Sequence changes in an antibody Fv against a pyridoxamine 5'-phosphate oxidase domain protein

The target was a pyridoxamine 5'-phosphate oxidase N-terminal domain-containing protein from Actinomycetota.

Target sequence (residues named without a prefix): MLTVTDEFMAFWQERHLCTLTTVRPTGTPHVVPVGATLDLAAGVARVITSGGSAKVRHIRSAGTTPAALCQVDGRRWSTVEGVARILDDPESVADAVRRYTERYKPPRPNPERVVIEIAITRVLGTVR

Starting Fv (heavy chain H: and light chain L:, each numbered sequentially): VH: QVQLVQSGAEVKKPGSSVKVSCKASGGNFDHLFLSWVRQAPGQGLEYLGWILVYVGYTKYNEKFKGRVTITADKSTSTAYMELSSLRSEDTAVYYCARPIQFNPLLPDNRSYWGQGTMVTVSS VL: DVVMTQSPLSLPVTLGQPASISCRSSQSLVDENGETYLYWFQQRPGQSPRRLIYKASNRDSGVPDRFSGSGSGTDFTLKISRVEAEDVGVYYCMQSIRLEYTFGQGTKLEIK

Predicted starting complex, target first:
């Protein structure tokens, strides 16, 4: 039985940009805007991005690292916290792109695209 | 349902190491959050550490100062806890467990406990 | 470290009478959402622990309704409305407001 509400699921299906917070090797926060999707069956969130980006390099060097995604719409907000890893196999990238397209729109082609996959450990917010 | 079955009892000398296994069945091993908890004779429960199997992320109780290592082998659905530099006060029953489900997106909220593995450390 | 303190540590009870076990945490167990990260476990003699209560007041499946959990913030209580012989064992509270769990010392329930 799911412990999150229908409102939570609807909010994460609506088209909102999120902030992604990751941890630099120095232990300081790194925060950037991203599109994100939730996968209830796997209990994960996914972010597509370029493989050459700083946040990807930080995650790769650590193997896994804490991360959080937050989206805000007025008084409604929702944060998912968890542990991130990088997926770069073609099947994982294609799946993440399909999910992204369903929530937002088709992304620009990017041969360097990878997936930041976040195994979720906590949900916070007025919508949860 | 997940079932957790642990390896058998061990008798060890001080200064050696022990590696206890925990085989999971009946569920999705990748979705498990697995903890190791010990109980010295007549004493309470003490957390050692855990692994988030999906990504391989571990966290340890600082009391053990690098003596504990937790791993998982997805191909055999088996988690391991290794405790090194054993002392007599490490004599305890060691449990693998999922006391709670951290991931609120996953539907299985059940608590799972292995049968325990007695580790005796004696001269 | 979140310190969990139980009282009493030993609880002799007459069969059929109520029992109450207290648990106090050194920090609030309530998150930004108002969710409470306090759990109760029972360990019968010779057995592995089992969870009775999750998030302060919710009974797990198969737990008799004579068990109830209550409390908020830092003070929590497990009650057994009418103790039965099968309730003998040690009861532990546990917090997960931090990913590093901590347990209370345990309360040994015995029949007088």
């Amino acid at each position: 039985m799911l412990t999150v509400t229908d409102e939570f699921m609807a909010f994460w299906q609506e088209r909102h940009l999120c902030t992604l917070t990751t941890v630099r090797p120095t232990g300081t926060p790194h925060v950037v805007p991203v599109g994100a999707t939730l996968d209830l069956a796997a209990g994960v969130a996914r972010v597509i991005t370029s493989g050459g980006s700083a946040k990807v390099r930080h995650i790769r060097s650590a193997g896994t690292t804490p991360a959080a995604l937050c989206q805000v719409d007025g008084r409604r907000w929702s944060t998912v916290e968890g542990v991130a890893r990088i997926l770069d196999d073609p099947e994982s990238v294609a799946d993440a792109v399909r999910r992204y397209t369903e929530r937002y729109k088709p992304p620009r082609p990017n041969p360097e695209r990878v997936v930041i996959e976040i195994a979720i450990t906590r949900v916070l917010g007025t919508v949860r | 349902q997940v079932q957790l079955v642990q390896s058998g009892a061990e008798v060890k000398k001080p200064g050696s190491s022990v590696k206890v296994s925990c085989k999971a069945s009946g569920g999705n091993f990748d979705h498990l959050f697995l903890s190791w908890v010990r109980q010295a004779p007549g004493q309470g429960l003490e957390y050692l550490g855990w692994i988030l199997v999906y990504v391989g992320y571990t966290k340890y109780n600082e009391k053990f100062k690098g003596r504990v290592t937790i791993t998982a082998d997805k191909s055999t659905s088996t988690a391991y806890m290794e405790l090194s530099s054993l002392r007599s006060e490490d004599t305890a029953v060691y449990y693998c467990a999922r006391p709670i489900q951290f991931n609120p997106l996953l539907p299985d909220n059940r608590s799972y406990w292995g049968q325990g593995t007695m580790v005796t450390v004696s001269s | 470290d979140v310190v969990m303190t139980q009282s009493p540590l030993s609880l002799p009870v007459t069969l059929g009478q109520p029992a109450s076990i207290s648990c106090r945490s050194s920090q609030s167990l309530v998150d930004e959402n108002g969710e409470t990260y306090l759990y109760w476990f029972q360990q019968r003699p010779g057995q592995s622990p089992r969870r009775l209560i999750y998030k302060a007041s919710n009974r797990d499946s198969g737990v008799p309704d004579r068990f109830s959990g209550s409390g908020s913030g830092t003070d929590f209580t497990l009650k057994i409305s009418r103790v039965e012989a099968e309730d003998v064992g040690v009861y532990y509270c546990m917090q997960s407001i931090r990913l590093e769990y901590t347990f209370g010392q345990g309360t040994k329930l015995e029949i007088k």

All structures and outcomes described here were computed, not measured.

The first variant carried H:Y54R, in CDR-H2, and was predicted to be a stronger binder than the starting design. H:Tyr54 had rested against Val44 and hydrogen-bonded to Glu117. The arginine kept the Val44 contact and formed a salt bridge with Glu117, which probably outweighed the cost of lying near the positive Arg46 and Arg85. This variant became the baseline, the best design so far, on which further changes were made and judged.

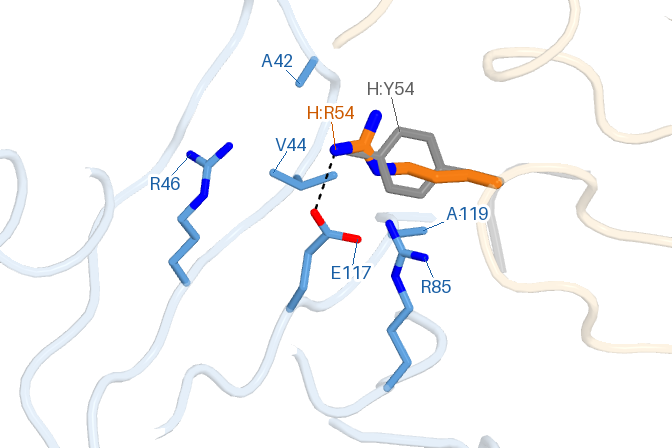
H:Y54R is shown near Val44, Arg46, Arg85 and Glu117, with the old side chain gray, the new one orange and target residues blue. In every panel, a dashed line is a polar contact in that particular model; the text goes by what most predictions agree on, which may be fewer bonds.

Combining H:F102L, H:N103P and H:L106V in CDR-H3 was expected to weaken binding. H:Asn103 had hydrogen-bonded to the backbone of Gly43 and Ile120, whereas proline, which has no hydrogen to donate, merely leaned on Gly43. The shorter H:Val106 lost the leucine's packing against Gly43, and H:Leu102, like the phenylalanine, only grazed Thr121. The missing hydrogen bonds were a plausible cause, although the three effects could not be separated.

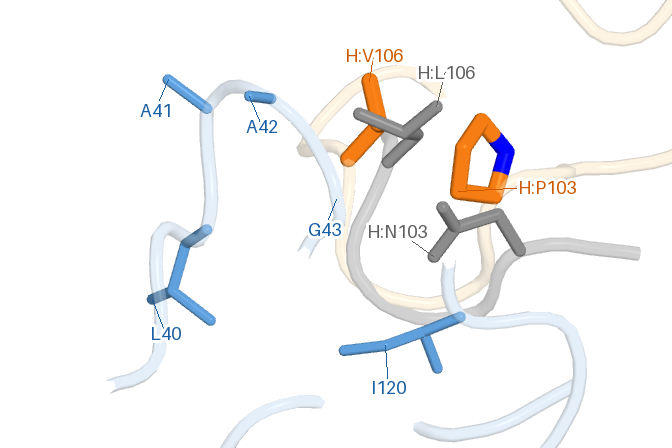
H:L106V and H:N103P are shown with Leu40 through Gly43 and Ile120.

Set against the baseline, H:N103I alone was computed to be far worse. The model could not place this variant on the target with confidence, so its contacts were unknown. Isoleucine is close to asparagine in size but lacks the amide, which suggested that the bonds to Gly43 and Ile120 helped anchor the loop.

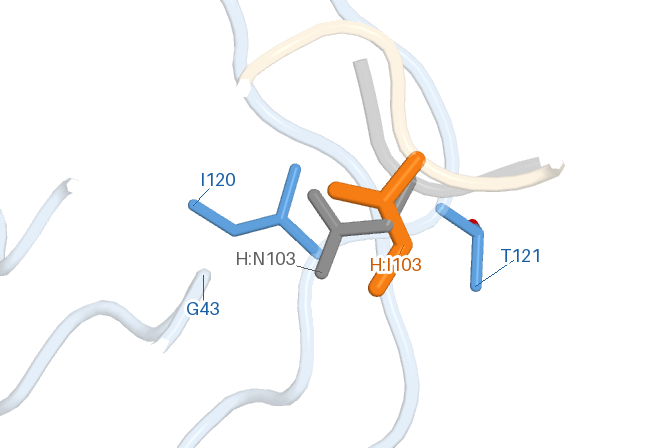
H:N103I is shown beside Gly43, Ile120 and Thr121.

The predicted effect of H:R54T and H:Y57L in CDR-H2, together with L:E32R in CDR-L1, was to weaken binding greatly. No reliable binding arrangement emerged. In the baseline, H:Arg54 had paired with Glu117, H:Tyr57 had covered Thr64 and Val83, and L:Glu32 had only brushed Leu124. Removing a salt bridge and an aromatic contact while reversing a charge may have been too much at once.

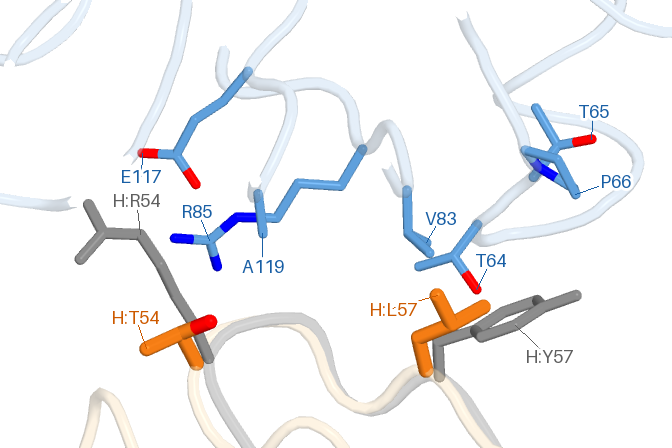
H:R54T and H:Y57L are laid onto the baseline's pose near Thr64, Val83, Arg85 and Glu117.

With H:F102L in CDR-H3 and L:Y37L in CDR-L1, the antibody was expected to bind much more strongly. Both aromatic rings had made only glancing contact with the target. H:Leu102 now settled against Thr121, while L:Leu37 had no lasting contact. Nearby, L:Glu32 gained a salt bridge to Arg122, and the backbone of L:Ile97 lost its hydrogen bond to that arginine. The smaller side chains may have let the loops fit this strand better, but neither change could be credited alone. Both entered the baseline.

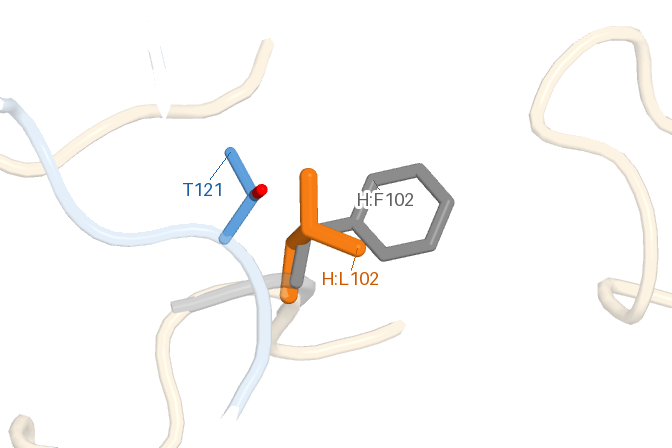
H:F102L is shown next to Thr121.

The modelled outcome of L:L99D, in CDR-L3, was essentially no change in binding. The leucine had made no steady contact, and the aspartate formed a salt bridge with Arg122. That arginine already had a partner in L:Glu32, so a second acid perhaps only repaid the cost of shedding its water. The change was not kept.

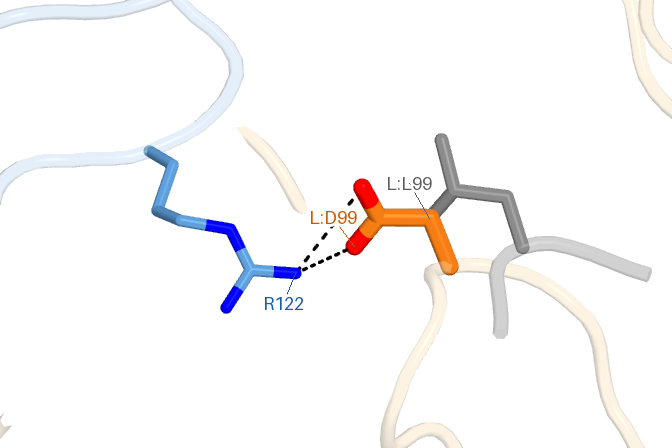
L:L99D is shown next to Arg122.

Compared with the baseline, the variant carrying H:V55Q, H:L102E and H:L105H was predicted to be a much weaker binder. Its position on the target was uncertain. H:Val55 had lain against Val83 and Arg85, H:Leu102 against Thr121, and H:Leu105 in a largely hydrophobic pocket formed by Phe8, Leu40, Gly43 and Ile120. All three replacements were polar or charged, and burying them there was probably costly, though their individual shares were unknown.

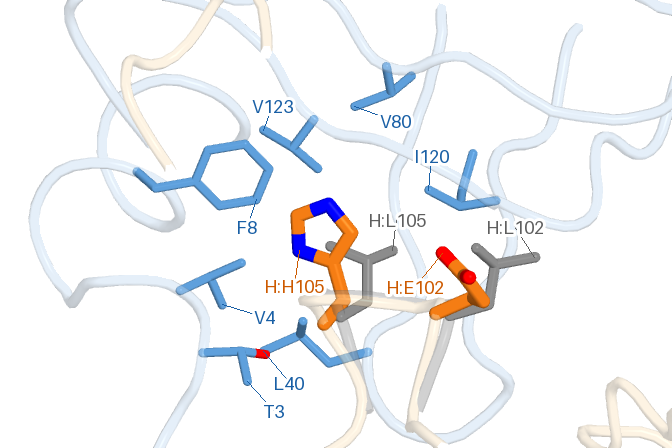
H:L105H and H:L102E are laid onto the baseline's pose, with Phe8, Leu40, Ile120 and Val123 among the residues drawn.

H:F33V in CDR-H1, with H:P99L and H:Q101N in CDR-H3, was expected to improve binding. None of these positions touched the target steadily before or after. Elsewhere, H:Pro104 gained a backbone-to-backbone hydrogen bond with Val4 and H:Val55 reached Ala119, while L:Asn33 lost its bond to the Gly125 backbone. The benefit was presumably indirect, arising from the shape of the loops. All three changes joined the baseline.

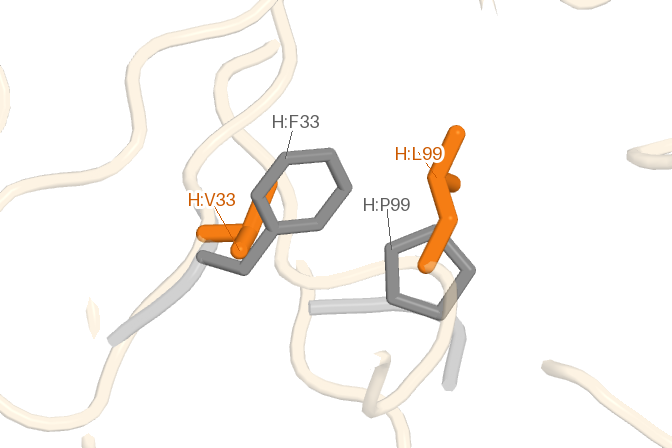
H:F33V and H:P99L are shown with no target residue close enough to draw.

Against this baseline, H:R54Y paired with H:P107E was computed to be worse. The tyrosine packed more broadly but reduced the Glu117 salt bridge to a hydrogen bond. In CDR-H3, H:Glu107 engaged Met1 and Leu2, where the proline had only skimmed Thr3. The loss agreed with the earlier preference for H:Arg54, although the second change may have contributed.

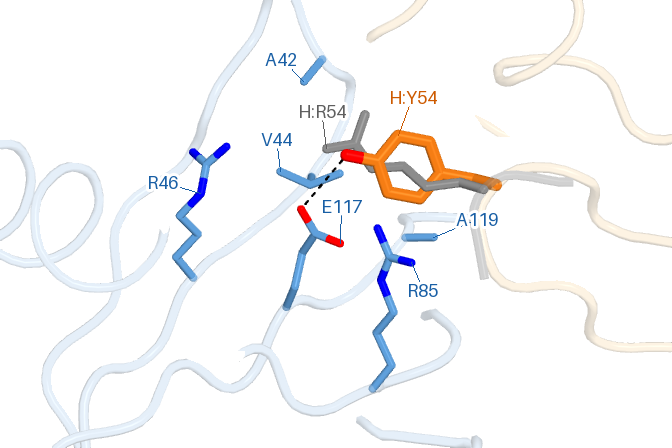
H:R54Y is shown among Val44, Arg85, Glu117 and Ala119.

The predicted effect of H:H31N in CDR-H1 and H:L52Q in CDR-H2 was to weaken binding. H:His31 had hydrogen-bonded to the Ala41 backbone, and H:Leu52 had sat against Val83 and Ala119. Both replacements made only faint contact. Asparagine may have been too short to keep the bond, and glutamine too polar for that nonpolar patch.

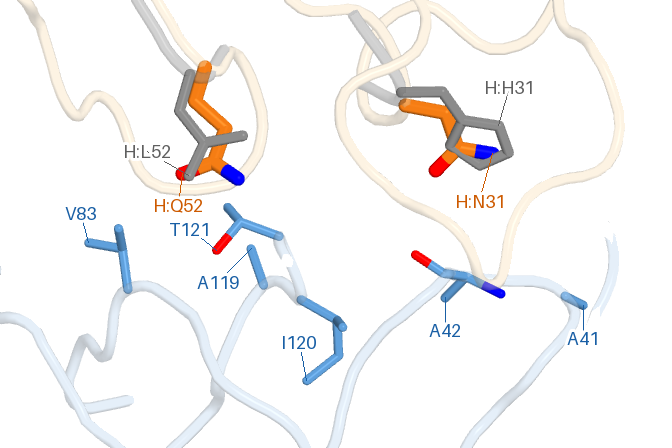
H:L52Q and H:H31N are shown with Ala41, Ala42, Val83 and Ala119.

With H:N103I, H:L105F and H:N109D in CDR-H3, the antibody was expected to bind far less strongly. H:Ile103 lost the hydrogen bonds to Gly43 and Ile120, and H:Asp109 lost the asparagine's contact with Leu2. H:Phe105 stayed in the pocket and extended to Val4 and Val123. Because H:N103I alone had been very damaging in an earlier baseline, it was the likeliest cause.

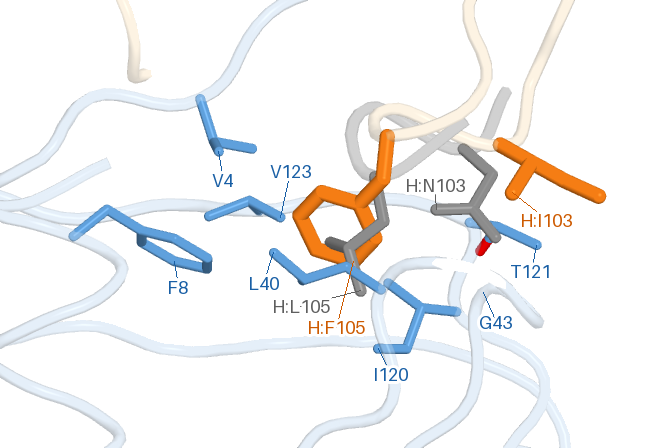
H:L105F and H:N103I are shown with Val4, Phe8, Leu40, Gly43, Ile120 and Val123.

The modelled outcome of H:L105Y alone was a loss of binding strength. The tyrosine kept the leucine's contacts with Phe8 and Leu40 but traded Gly43 and Ile120 for Val4 and Val123. The neighboring H:Pro104 also lost its backbone bond to Val4. The larger, more polar ring apparently could not sit where leucine did.

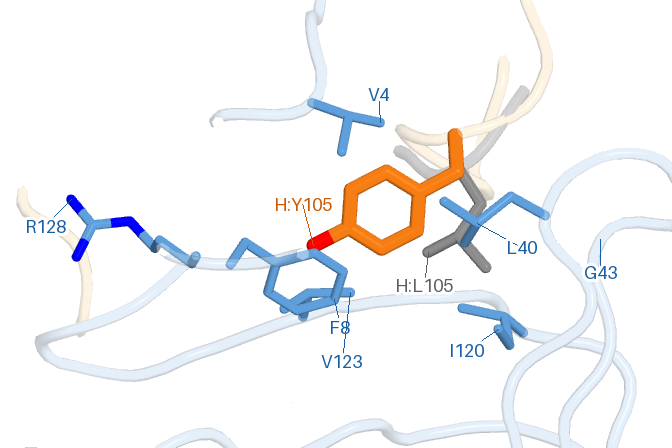
H:L105Y is shown among Val4, Phe8, Leu40, Gly43, Ile120 and Val123.

Relative to the baseline, the H:R54L variant was predicted to be the weaker binder. Leucine touched Ala119 but gave up both Val44 and the salt bridge with Glu117. It also removed the like charge near Arg46 and Arg85, so the result suggested that the arginine's interactions were worth more than that repulsion cost.

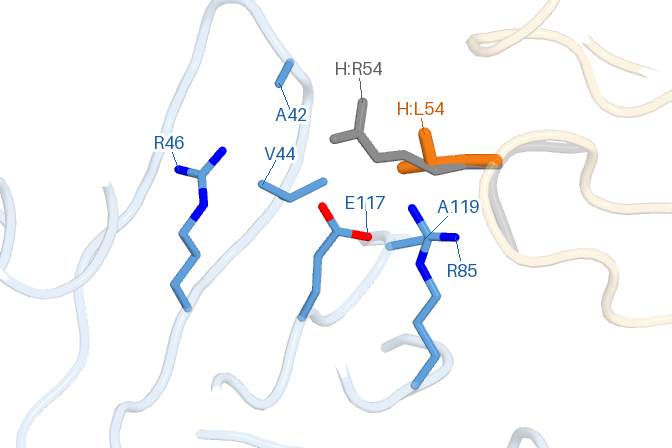
H:R54L is shown near Val44, Arg46, Arg85, Glu117 and Ala119.

Together, H:H31Y and H:P104V were expected to weaken binding sharply. H:Tyr31 lost the hydrogen bond to Ala41. H:Pro104 had lain against Arg122 and Val123, whereas valine contacted Thr121 and Arg122 and lacked the backbone bond to Val4. The adjacent H:Asn103 also let go of Ile120. Proline's rigid ring may have held the loop tip in place, but neither change was tried alone.

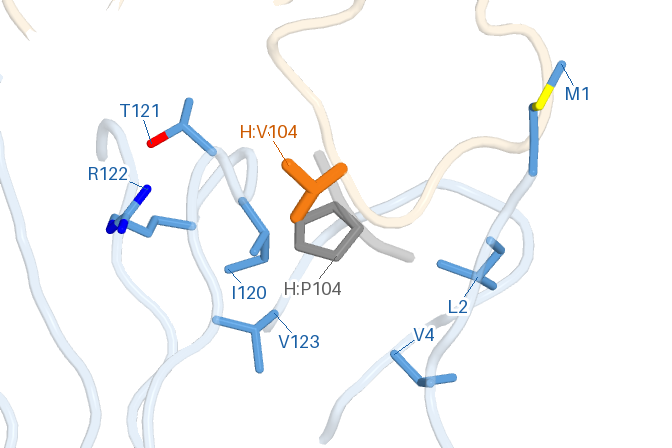
H:P104V is shown with Val4 and Ile120 through Val123.

Set against the baseline, H:L106E was computed to be worse. The leucine had packed against Gly43, while the glutamate left that spot and scarcely reached Met1. Backbone bonds to Ala41 and Val4 were also lost elsewhere. A charged side chain probably preferred water to the small, uncharged residues around Gly43, and the baseline stood.

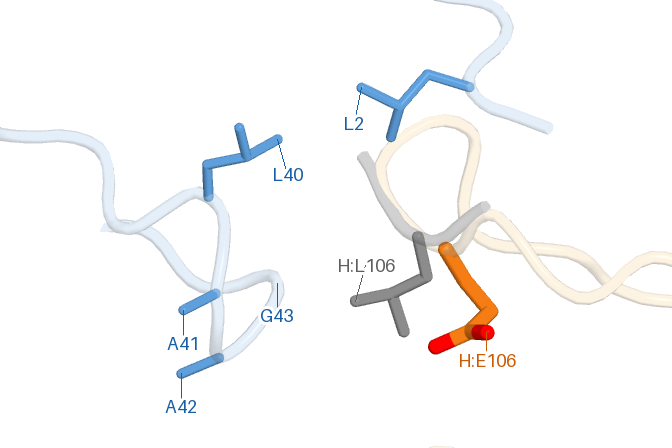
H:L106E is shown near Leu2 and Leu40 through Gly43.

The best design overall carried H:F33V, H:Y54R, H:P99L, H:Q101N, H:F102L and L:Y37L. It was predicted to bind far better than the starting design, and its interface was modelled with confidence.

Final sequence: VH: QVQLVQSGAEVKKPGSSVKVSCKASGGNFDHLVLSWVRQAPGQGLEYLGWILVRVGYTKYNEKFKGRVTITADKSTSTAYMELSSLRSEDTAVYYCARLINLNPLLPDNRSYWGQGTMVTVSS VL: DVVMTQSPLSLPVTLGQPASISCRSSQSLVDENGETLLYWFQQRPGQSPRRLIYKASNRDSGVPDRFSGSGSGTDFTLKISRVEAEDVGVYYCMQSIRLEYTFGQGTKLEIK

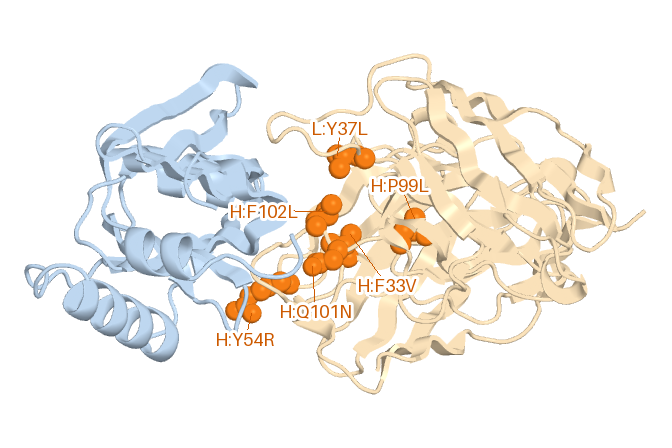
The whole final complex is shown with the target pale blue, the binder pale orange and the side chains that differ from the start as orange spheres.

The predictions favored a binder whose CDR-H3 tip combined backbone recognition with closely fitting aliphatic side chains. That meant an amide at H:Asn103 to bond with Gly43 and Ile120, a rigid H:Pro104 against Arg122 and Val123, H:Leu105 in the pocket by Phe8 and Leu40, and H:Leu106 over Gly43. In CDR-H2, they favored a positive H:Arg54 facing Glu117, ahead of tyrosine or leucine.

On the less direct evidence of grouped changes, they also favored hydrophobic cover of Val83 by H:Leu52, H:Val55 and H:Tyr57, a hydrogen bond from H:His31 to Ala41, and the smaller H:Leu102 and L:Leu37, with L:Glu32 pairing with Arg122. H:Val33, H:Leu99 and H:Asn101 helped as a set without steady contact. The changes to avoid were removing the H:Asn103 amide, replacing H:Leu105 with tyrosine, and putting polar or charged groups on the nonpolar contacts. A second acid beside Arg122 brought no predicted gain.